The target is a bacterial glycine cleavage system H protein: MAEYLYNKTHEYLARKDGEYTVGISEFAVQELGDITFVELPAAGSEFRRGEPFATVESVKAVSEVYAPVDMAIVSVNEELAEHPELLNEDPLGNGYFAVVRVMDQSQISDLISDEDYKAMDKSGN

The starting antibody Fv, numbered sequentially along each chain: VH: EVQLVESGGGLVQPGGSLRLSCAASGFRFNNYAMNWVRQAPGKGLEWVSYITSLGRRIYYADSVKGRFTISRDNAKNSLYLQMNSLRAEDTAVYYCARAAGDIRGDRWFDHWGQGTLVTVSS VL: DIQLTQSPSSLSASVGDRVTITCQASQDIDDYLNWYQQKPGKAPKLLIYDADTLQTGVPSRFSGSGSGTDFTFTISSLQPEDIATYYCQQFDRPSLFTFGGGTKVEIK

Structure prediction before any mutation:
């Protein structure tokens, strides 16, 4: 059973069987609309919390995707780069961006629980 | 304090080239997409070009496509605009502007430099 | 492409007057419309984003409203330092930012 933790910019860190994945929330995908392009980082790259690690383009917008924690990229979801619509179809599953190693475990406690994220006022307007 | 300082403007003949620079400080430059916006003397604002924080997506206004090249050097906190095949209608003050927004996209320009004047005249 | 039509192109008002500027989009842009102030010889300054949200440090006499295609910018009590040209701006699609033609505000 995956546990999903979020930041305020709508990225998630999910843990399953000792591995971490990063992606964007269902809310973020709904706000973006139809996804046309995803740029993923190179494996082996490192990102500080709050640093952009990927870019998403939809029919409406271009958005930066920010690292929720200090992390190193173990591998990327190459299926997502080839089939960006996976984000629309399954953002929490097959639409993940990357498998990562969390470089500062203490930062996980700063993330928003799934329950609190669902209760959060996400309106920009 | 966020600061953006443009340089490299000047007088150039039609058909010439010029390279503008924008030095950024007071914020993490590599976290932000950046823009060039220009304003001809006595005229309104015109967006010129956009580059994502990692430099991997780049967009141009139709009026400059094929002649201008935006680039950035995140290690130097610098944004650039290479302008080739310059025309009289490219005469303007050129502003460096930081993009801002949320997951719905970058939608506004929250910080601007003071601009650098480019004059294209024979 | 989306066009923005600002009205009026210029106006003159007395200190203390309520000033209203409109911006009309050629198609529905939700609330994704922003307002900038540009004083003579200076760079533009963001005042309002997403139709009605005041940027940090902007005086409360400035306000915005609207959604869809019709947007309004208001100065509730015009001050001498508000002499400027005001621009609306929107983002539509990757690769396009559009500005209105501007509204020059002067003091009588």
């Amino acid at each position: 059973m995956a546990e999903y933790l979020y930041n305020k910019t709508h990225e998630y860190l999910a843990r399953k069987d000792g591995e971490y994945t990063v992606g964007i929330s269902e809310f973020a995908v709904q706000e973006l609309g139809d996804i046309t392009f995803v740029e993923l980082p190179a494996a082996g790259s490192e990102f500080r919390r709050g640093e952009p690690f990927a870019t998403v383009e939809s029919v409406k917008a271009v958005s930066e995707v920010y690292a929720p924690v200090d992390m190193a990229i173990v591998s990327v979801n190459e299926e997502l780069a080839e089939h960006p619509e996976l984000l629309n179809e399954d953002p929490l599953g097959n639409g993940y961006f990357a498998v990562v190693r969390v470089m500062d475990q203490s930062q996980i406690s700063d993330l928003i629980s799934d329950e609190d994220y669902k209760a959060m006022d996400k309106s920009g307007n | 304090e966020v600061q953006l300082v443009e340089s490299g403007g000047g007088l150039v003949q039609p058909g010439g080239s010029l390279r503008l620079s924008c030095a950024a400080s007071g914020f993490r430059f590599n976290n932000y997409a950046m823009n060039w916006v220009r304003q001809a003397p006595g005229k309104g604002l015109e967006w010129v070009s956009y580059i994502t924080s990692l430099g991997r997506r780049i967009y141009y206004a139709d009026s400059v496509k094929g002649r201008f090249t935006i680039s950035r050097d995140n290690a130097k906190n610098s944004l650039y605009l290479q302008m080739n095949s310059l025309r009289a209608e490219d005469t303007a003050v050129y502003y460096c502007a930081r993009a801002a927004g949320d997951i719905r996209g970058d939608r506004w320009f929250d910080h601007w430099g003071q601009g650098t004047l480019v004059t294209v005249s024979s | 492409d989306i066009q923005l039509t600002q009205s009026p192109s210029s106006l003159s008002a007395s200190v203390g007057d309520r000033v209203t500027i409109t911006c009309q989009a050629s198609q529905d842009i939700d609330d994704y419309l922003n307002w900038y102030q540009q004083k003579p010889g200076k760079a533009p300054k963001l005042l309002i984003y997403d139709a009605d949200t005041l940027q940090t440090g902007v005086p409360s006499r400035f306000s915005g409203s609207g959604s869809g295609t019709d947007f309004t910018f208001t100065i509730s009590s015009l001050q001498p330092e508000d002499i400027a040209t005001y621009y609306c701006q929107q983002f539509d699609r990757p690769s396009l930012f559009t500005f209105g033609g501007g509204t020059k505000v002067e003091i009588k």

Every structure and binding outcome here comes from prediction, and none has been measured.

The first step makes VH A33L, L54Y, R56L and R104K, and the predicted interaction with the target suffers badly. The model cannot place this variant with confidence. In the parent, VH R56 forms a salt bridge with target E39 and VH R104 rests against target E31, while the other two positions contribute little. Leucine cannot replace that salt bridge, which may matter, but the four changes cannot be separated. The starting design remains the parent.

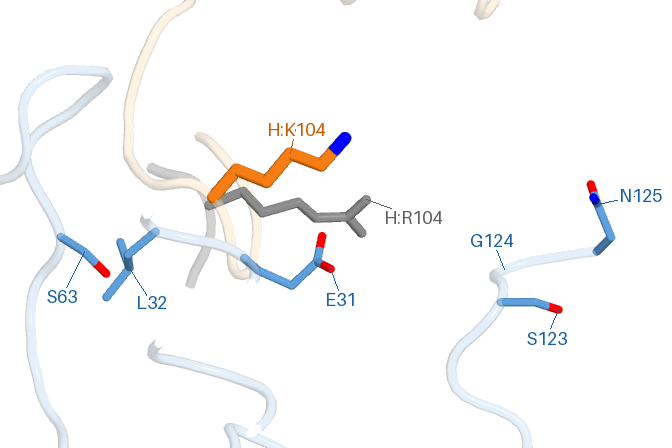
VH R104K near target E31, L32 and S63, with the old side chain in gray, the new one in orange and target residues in blue. Each close-up shows one of several predicted models, with close polar atoms joined by dashes; a bond that most other predictions lack is treated as absent in the text.

VH L54G, R104K and G105F with VL D31E greatly weaken predicted binding, again leaving no reliable pose. VH G105, in CDR-H3, lies just against target A61, V62 and S63, so a phenyl ring may have no room there. VH R104K also appears in the previous step, though never by itself.

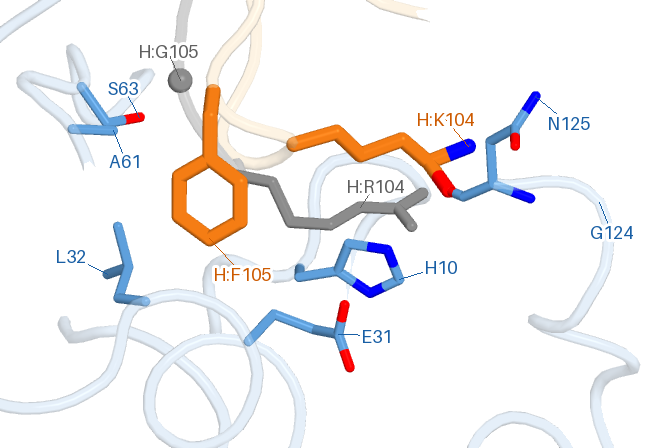
VH G105F and R104K with target H10, E31, L32, A61 and S63.

With VH N31W, L54K and D102S and VL F91W, the modelled grip tightens. At VH 31, in CDR-H1, asparagine donates a hydrogen bond to the backbone of target G50 and touches P52; tryptophan gives up the bond but lies across R48, G50, E51 and P52. In CDR-H2, VH L54 only grazes the target, whereas lysine forms a salt bridge with its E51. VL W91 adds target K60 to the existing A61 contact, and VH S102 sheds a negative charge while making only faint contact. Broader packing and better charge pairing with an acidic target plausibly explain the gain. All four changes go into the new parent.

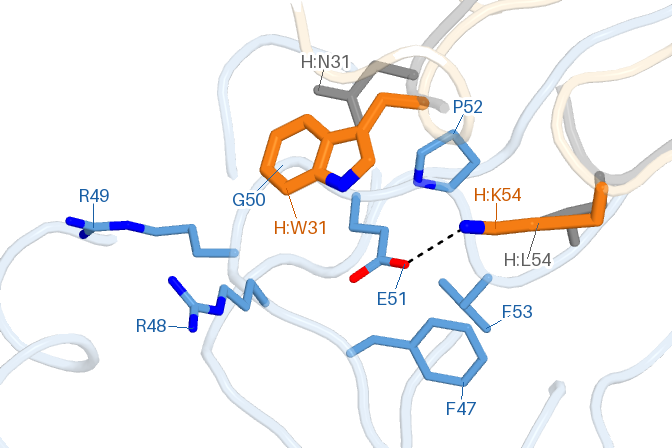
VH N31W and L54K beside the target stretch from F47 to F53.

When it comes to VH S53G with VL L96F, predicted binding gets much worse, and no convincing complex emerges. VH S53 hydrogen-bonds to target E64 through both backbone and side chain. Glycine removes the hydroxyl and may make CDR-H2 more flexible, while the phenylalanine adds bulk where VL L96 just brushes target V62. Either could be responsible.

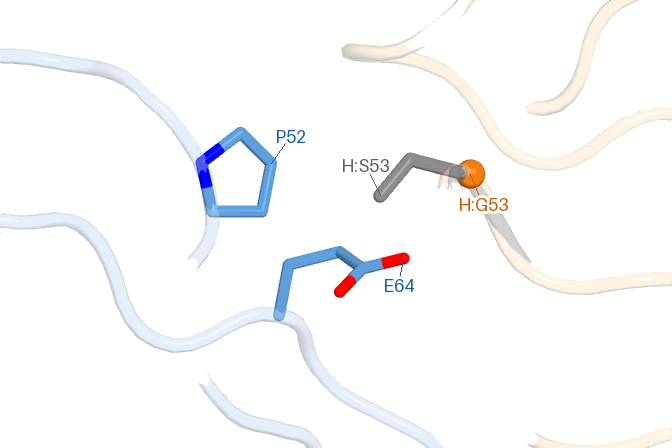
VH S53G with target P52 and E64.

Computationally, the binder carrying VH R57Y, R104N and R107Y and VL W91F compares very unfavorably with the parent. Its pose is uncertain, so only the old contacts can guide us. VH R57 pairs with target E57 and leans on F37, and VH R104 now pairs with target E31. Removing three arginines, two of them in salt bridges, is probably costly against so acidic a surface.

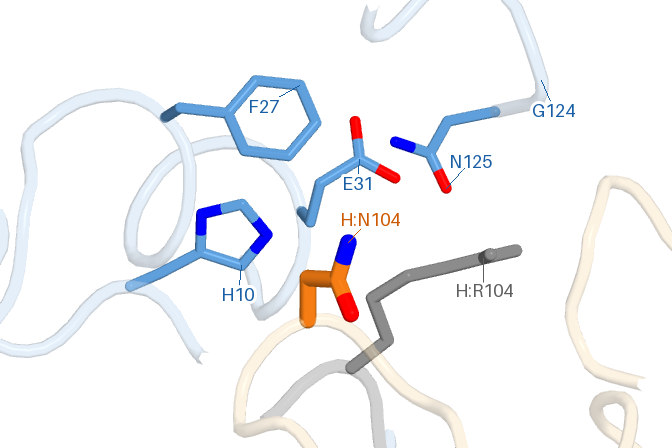
VH R104N with target H10, F27 and E31.

For the variant with VH A33L, T52E, R56L and R107V, the predicted interaction deteriorates sharply, with no settled binding mode. VH A33 and T52 both sit at the edge of target E64, so the changes would bring extra bulk and a like charge up to that carboxylate. The salt bridge from VH R56 to target E39 is given up as well.

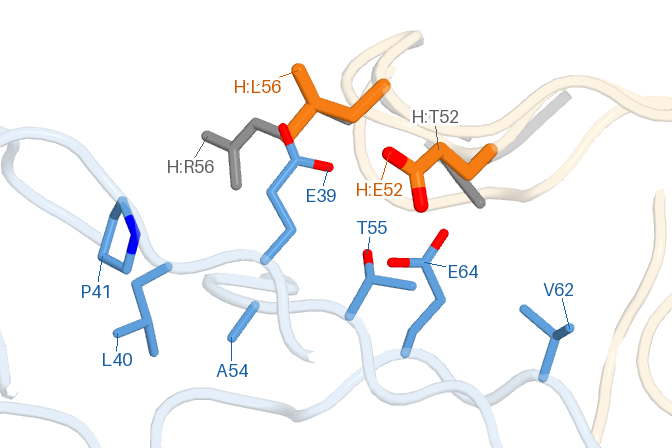
VH R56L and T52E near target E39, T55, V62 and E64, with the variant laid onto the parent's pose.

VH R57D and S102Y together reduce predicted binding severely, and the model finds no dependable placement. Aspartate puts a negative charge where arginine pairs with target E57, making repulsion a natural suspect. The tyrosine could also contribute, since it replaces a small residue lying close to target S63 and N125.

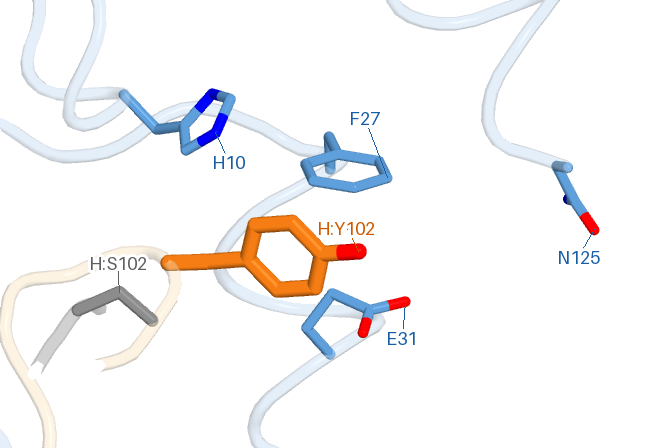
VH S102Y with target H10, F27, E31 and N125.

Given VH W31M and Y59V, the computed grip loosens. The pose shifts, and the methionine lies on target P52, F53 and A54, away from most of the loop the tryptophan covers. Valine at VH 59 makes no steady contact, forfeiting the tyrosine's hydrogen bond to target E57 and its packing on E57 and V62. VH S53 also lets go of target E64. VH R28 finds new contacts at target E46, F47 and E51, but these apparently do not compensate for two lost aromatics.

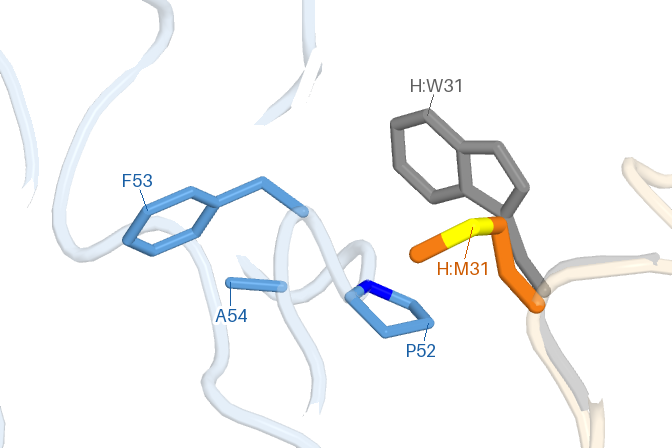
VH W31M with target P52, F53 and A54, with the parent laid onto the new pose.

As for VH R56K with VL W91Q, predicted binding gets better. The lysine still lies against target E39 but lacks the arginine's salt bridge, and the glutamine only skims target K60 and A61, where the tryptophan packs. Both positions make less contact, so the contacts do not explain the gain. They do suggest that neither this salt bridge nor a ring at VL 91 is essential. This variant becomes the parent.

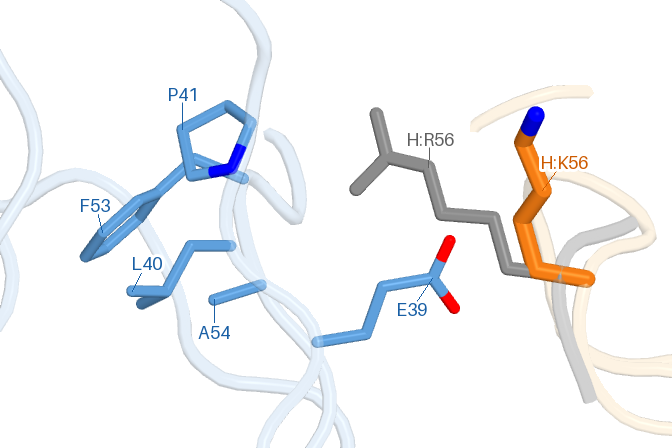
VH R56K with target E39, L40, P41, F53 and A54.

In the model, the binder with VH R28M and N30M binds less favorably than the parent. VH R28 sits near target R48, and methionine removes that like-charge pairing without making a steady contact of its own. VH 30 barely reaches target E51 either way. The contacts offer no clear reason for the decline, though the binder does lose a positive charge.

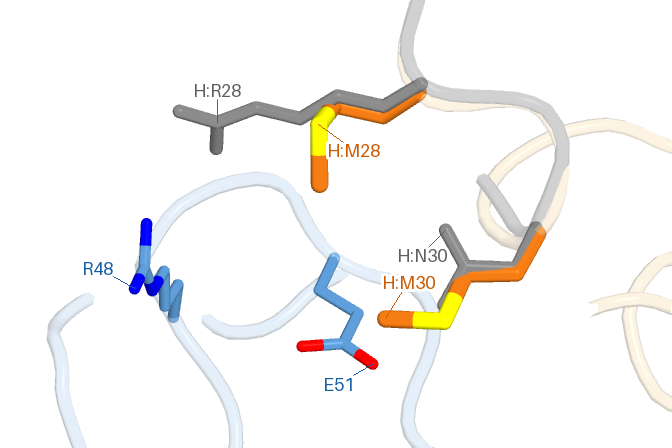
VH N30M and R28M with target R48 and E51.

With VH S102Y and VL D30Y, the predicted interaction suffers. In this parent, VH S102 hydrogen-bonds to the backbone of target N125; tyrosine instead packs on target T9 and bonds to S63 through its own backbone. In CDR-L1, the salt bridge from VL D30 to target K60 becomes a hydrogen bond with some packing. The rings find contacts, but these seem worth less than the polar pairings they displace.

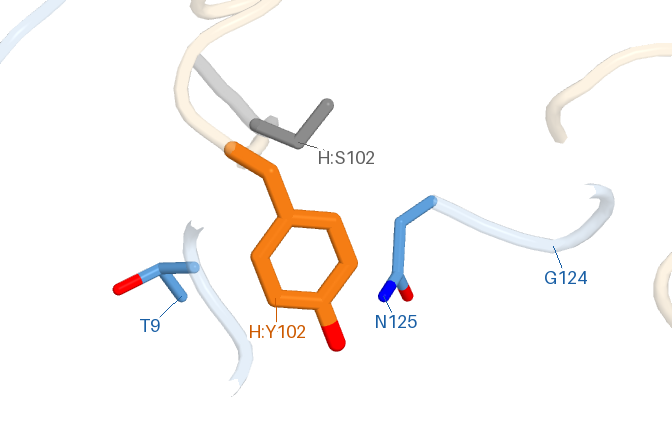
VH S102Y with target T9, G124 and N125.

VH W31F and I103R weaken modelled binding considerably. In CDR-H3, VH I103 nestles among target H10, I24, A28 and L32, a largely nonpolar patch well suited to a branched aliphatic side chain. Arginine keeps the backbone hydrogen bond to target S63 but loses all that packing. The phenylalanine retains most of the tryptophan's contacts, missing only target R48, so the vacated patch is the likelier cause.

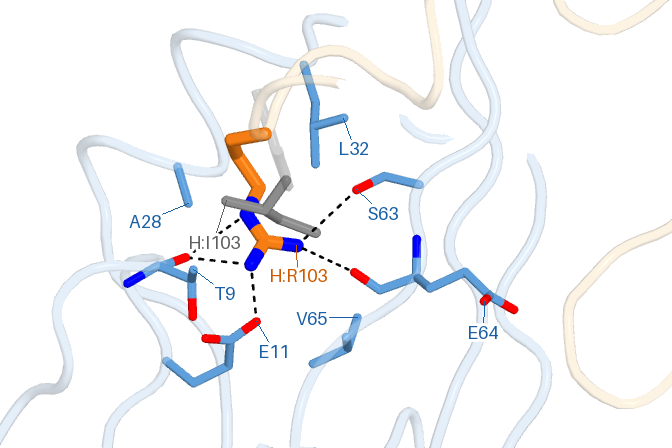
VH I103R with target T9, A28, L32, S63 and E64.

The predicted grip of the VH S53T and R107G variant slackens greatly. Threonine keeps both hydrogen bonds to target E64 and adds packing on P52 and E64, but glycine loses the arginine's bond to the backbone of target V62. Elsewhere, VH W31 leaves target R48, and VH K54 trades its E51 salt bridge for a bond to the P52 backbone. The extra methyl may nudge its neighbors, or the glycine may unsettle CDR-H3.

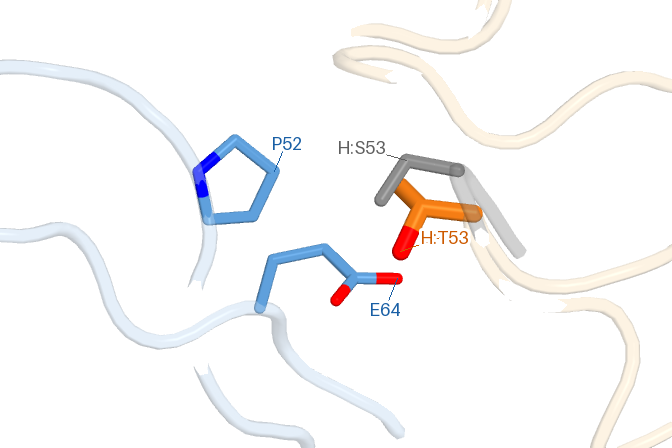
VH S53T with target P52 and E64.

Turning to VH Y59E, G101A and I103Q with VL L96I, predicted binding gets far worse, and the pose is unresolved. Glutamate would face target E57 in place of a hydrogen-bonding tyrosine, and glutamine would bring a polar amide to the patch that VH I103 fills. These look more damaging than the modest changes at VH 101 and VL 96, which only graze target Y66 and V62, respectively.

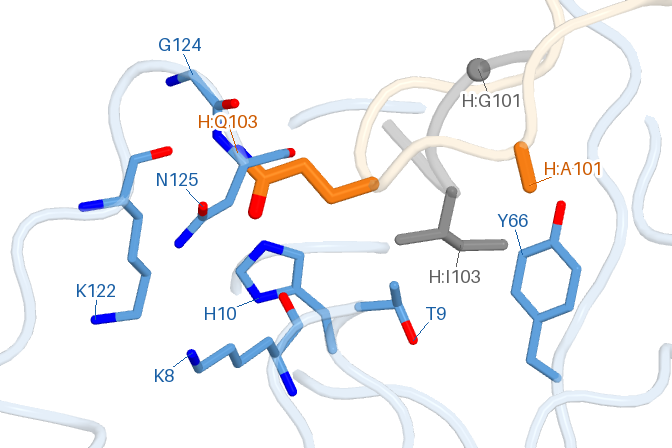
VH I103Q and G101A near target T9, H10 and Y66, with the variant laid onto the parent's pose.

By computation, the binder carrying VH R28Y and T52R falls far below the parent. Locally, both changes look attractive: the tyrosine packs on target R48 and hydrogen-bonds to it, while the arginine forms a salt bridge with target E64, packs on V62 and bonds to the S63 backbone. However, VH I103 loses its own bond to S63 and exchanges its contact with target L32 for one with E31. The long arginine may be gaining its contacts at the expense of CDR-H3.

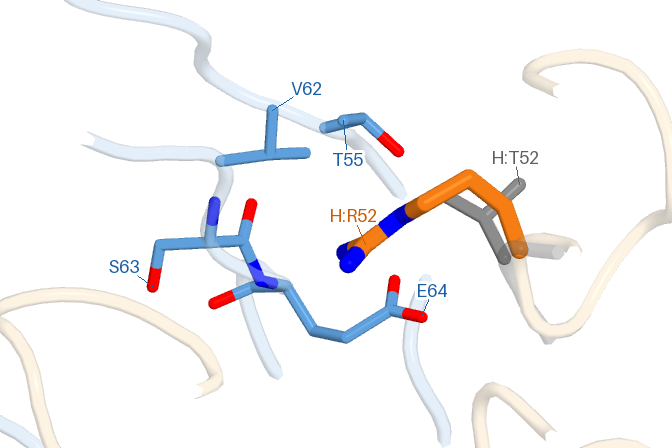
VH T52R with target T55, V62, S63 and E64.

For VH R28H, N30F and S53Q with VL R93K, the predicted interaction is badly impaired, and no trustworthy pose remains. Glutamine may be too long to reproduce the bonds from VH S53 to target E64. In CDR-L3, VL R93 packs on target E57 and K60 and forms a salt bridge with E57; lysine preserves the charge, but perhaps not the geometry.

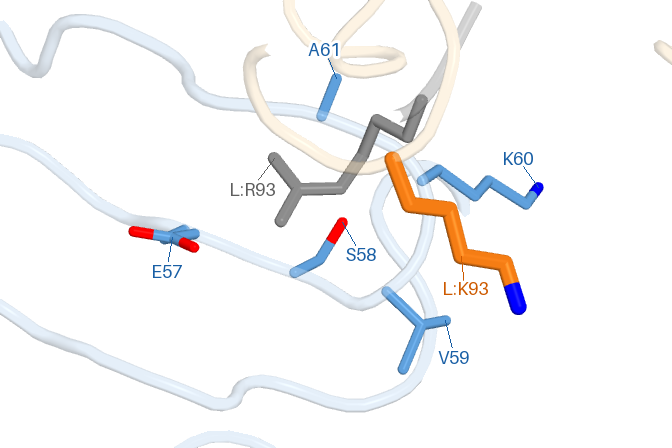
VL R93K with the target stretch from E57 to A61.

VH S53D with VL Y32F, R93Y and L96H weakens predicted binding drastically, leaving the model unsure where the Fv sits. Aspartate would confront target E64 with a like charge, and tyrosine at VL 93 cannot keep the salt bridge to target E57. VL Y32 and L96 make only light contact in the parent, so their part is harder to judge.

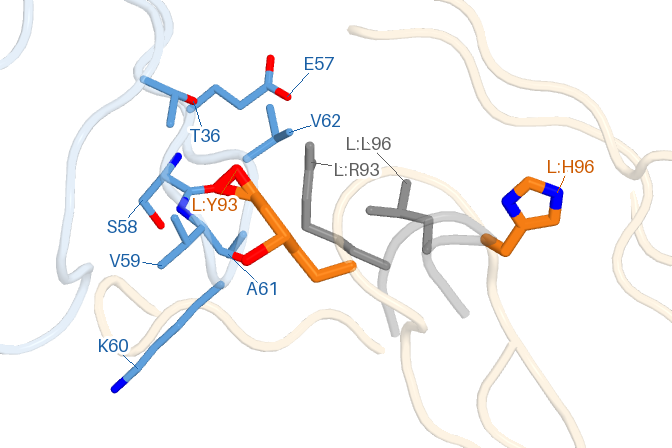
VL R93Y and L96H with target E57, K60, A61 and V62.

The best design is the parent carrying VH N31W, L54K, R56K and D102S and VL F91Q. It is predicted to bind far better than the starting Fv, with moderate confidence in the modelled interface.

Its sequence is: VH: EVQLVESGGGLVQPGGSLRLSCAASGFRFNWYAMNWVRQAPGKGLEWVSYITSKGKRIYYADSVKGRFTISRDNAKNSLYLQMNSLRAEDTAVYYCARAAGSIRGDRWFDHWGQGTLVTVSS VL: DIQLTQSPSSLSASVGDRVTITCQASQDIDDYLNWYQQKPGKAPKLLIYDADTLQTGVPSRFSGSGSGTDFTFTISSLQPEDIATYYCQQQDRPSLFTFGGGTKVEIK

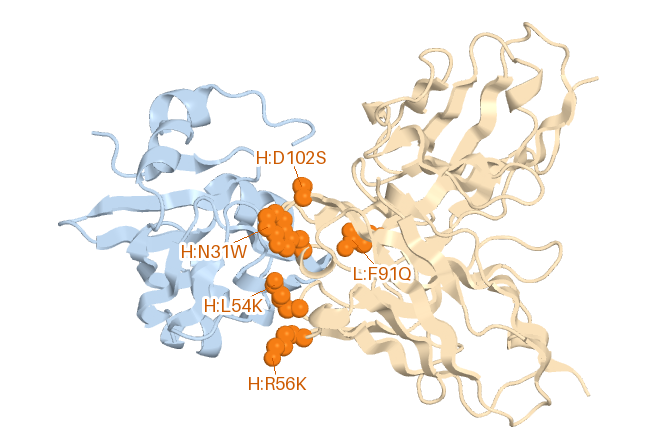
The final complex, with the target in pale blue, the binder in pale orange and side chains that differ from the start as orange spheres.

Since every step combines changes, the preferences at single positions are inferences. The predictions favor an aliphatic anchor at VH 103 for the target patch around I24, A28 and L32, tryptophan at VH 31 across the target's R48–P52 loop, and tyrosine at VH 59 against target E57 and V62. Around these they favor basic side chains facing the target's glutamates: VH K54 at E51, VH K56 at E39, VH R57 and VL R93 at E57, and VH R104 at E31. Target K60 takes the opposite charge, from VL D30. Small serines suit VH 53, at target E64, and VH 102, at target N125, while VH R107 holds the backbone of target V62.

The predictions argue against acidic residues facing target E57 or E64, polar replacements for VH I103, and extra bulk at VH 52, 53 or 102. New contacts seem to be of little use here when they disturb those already holding CDR-H2 and CDR-H3 in place.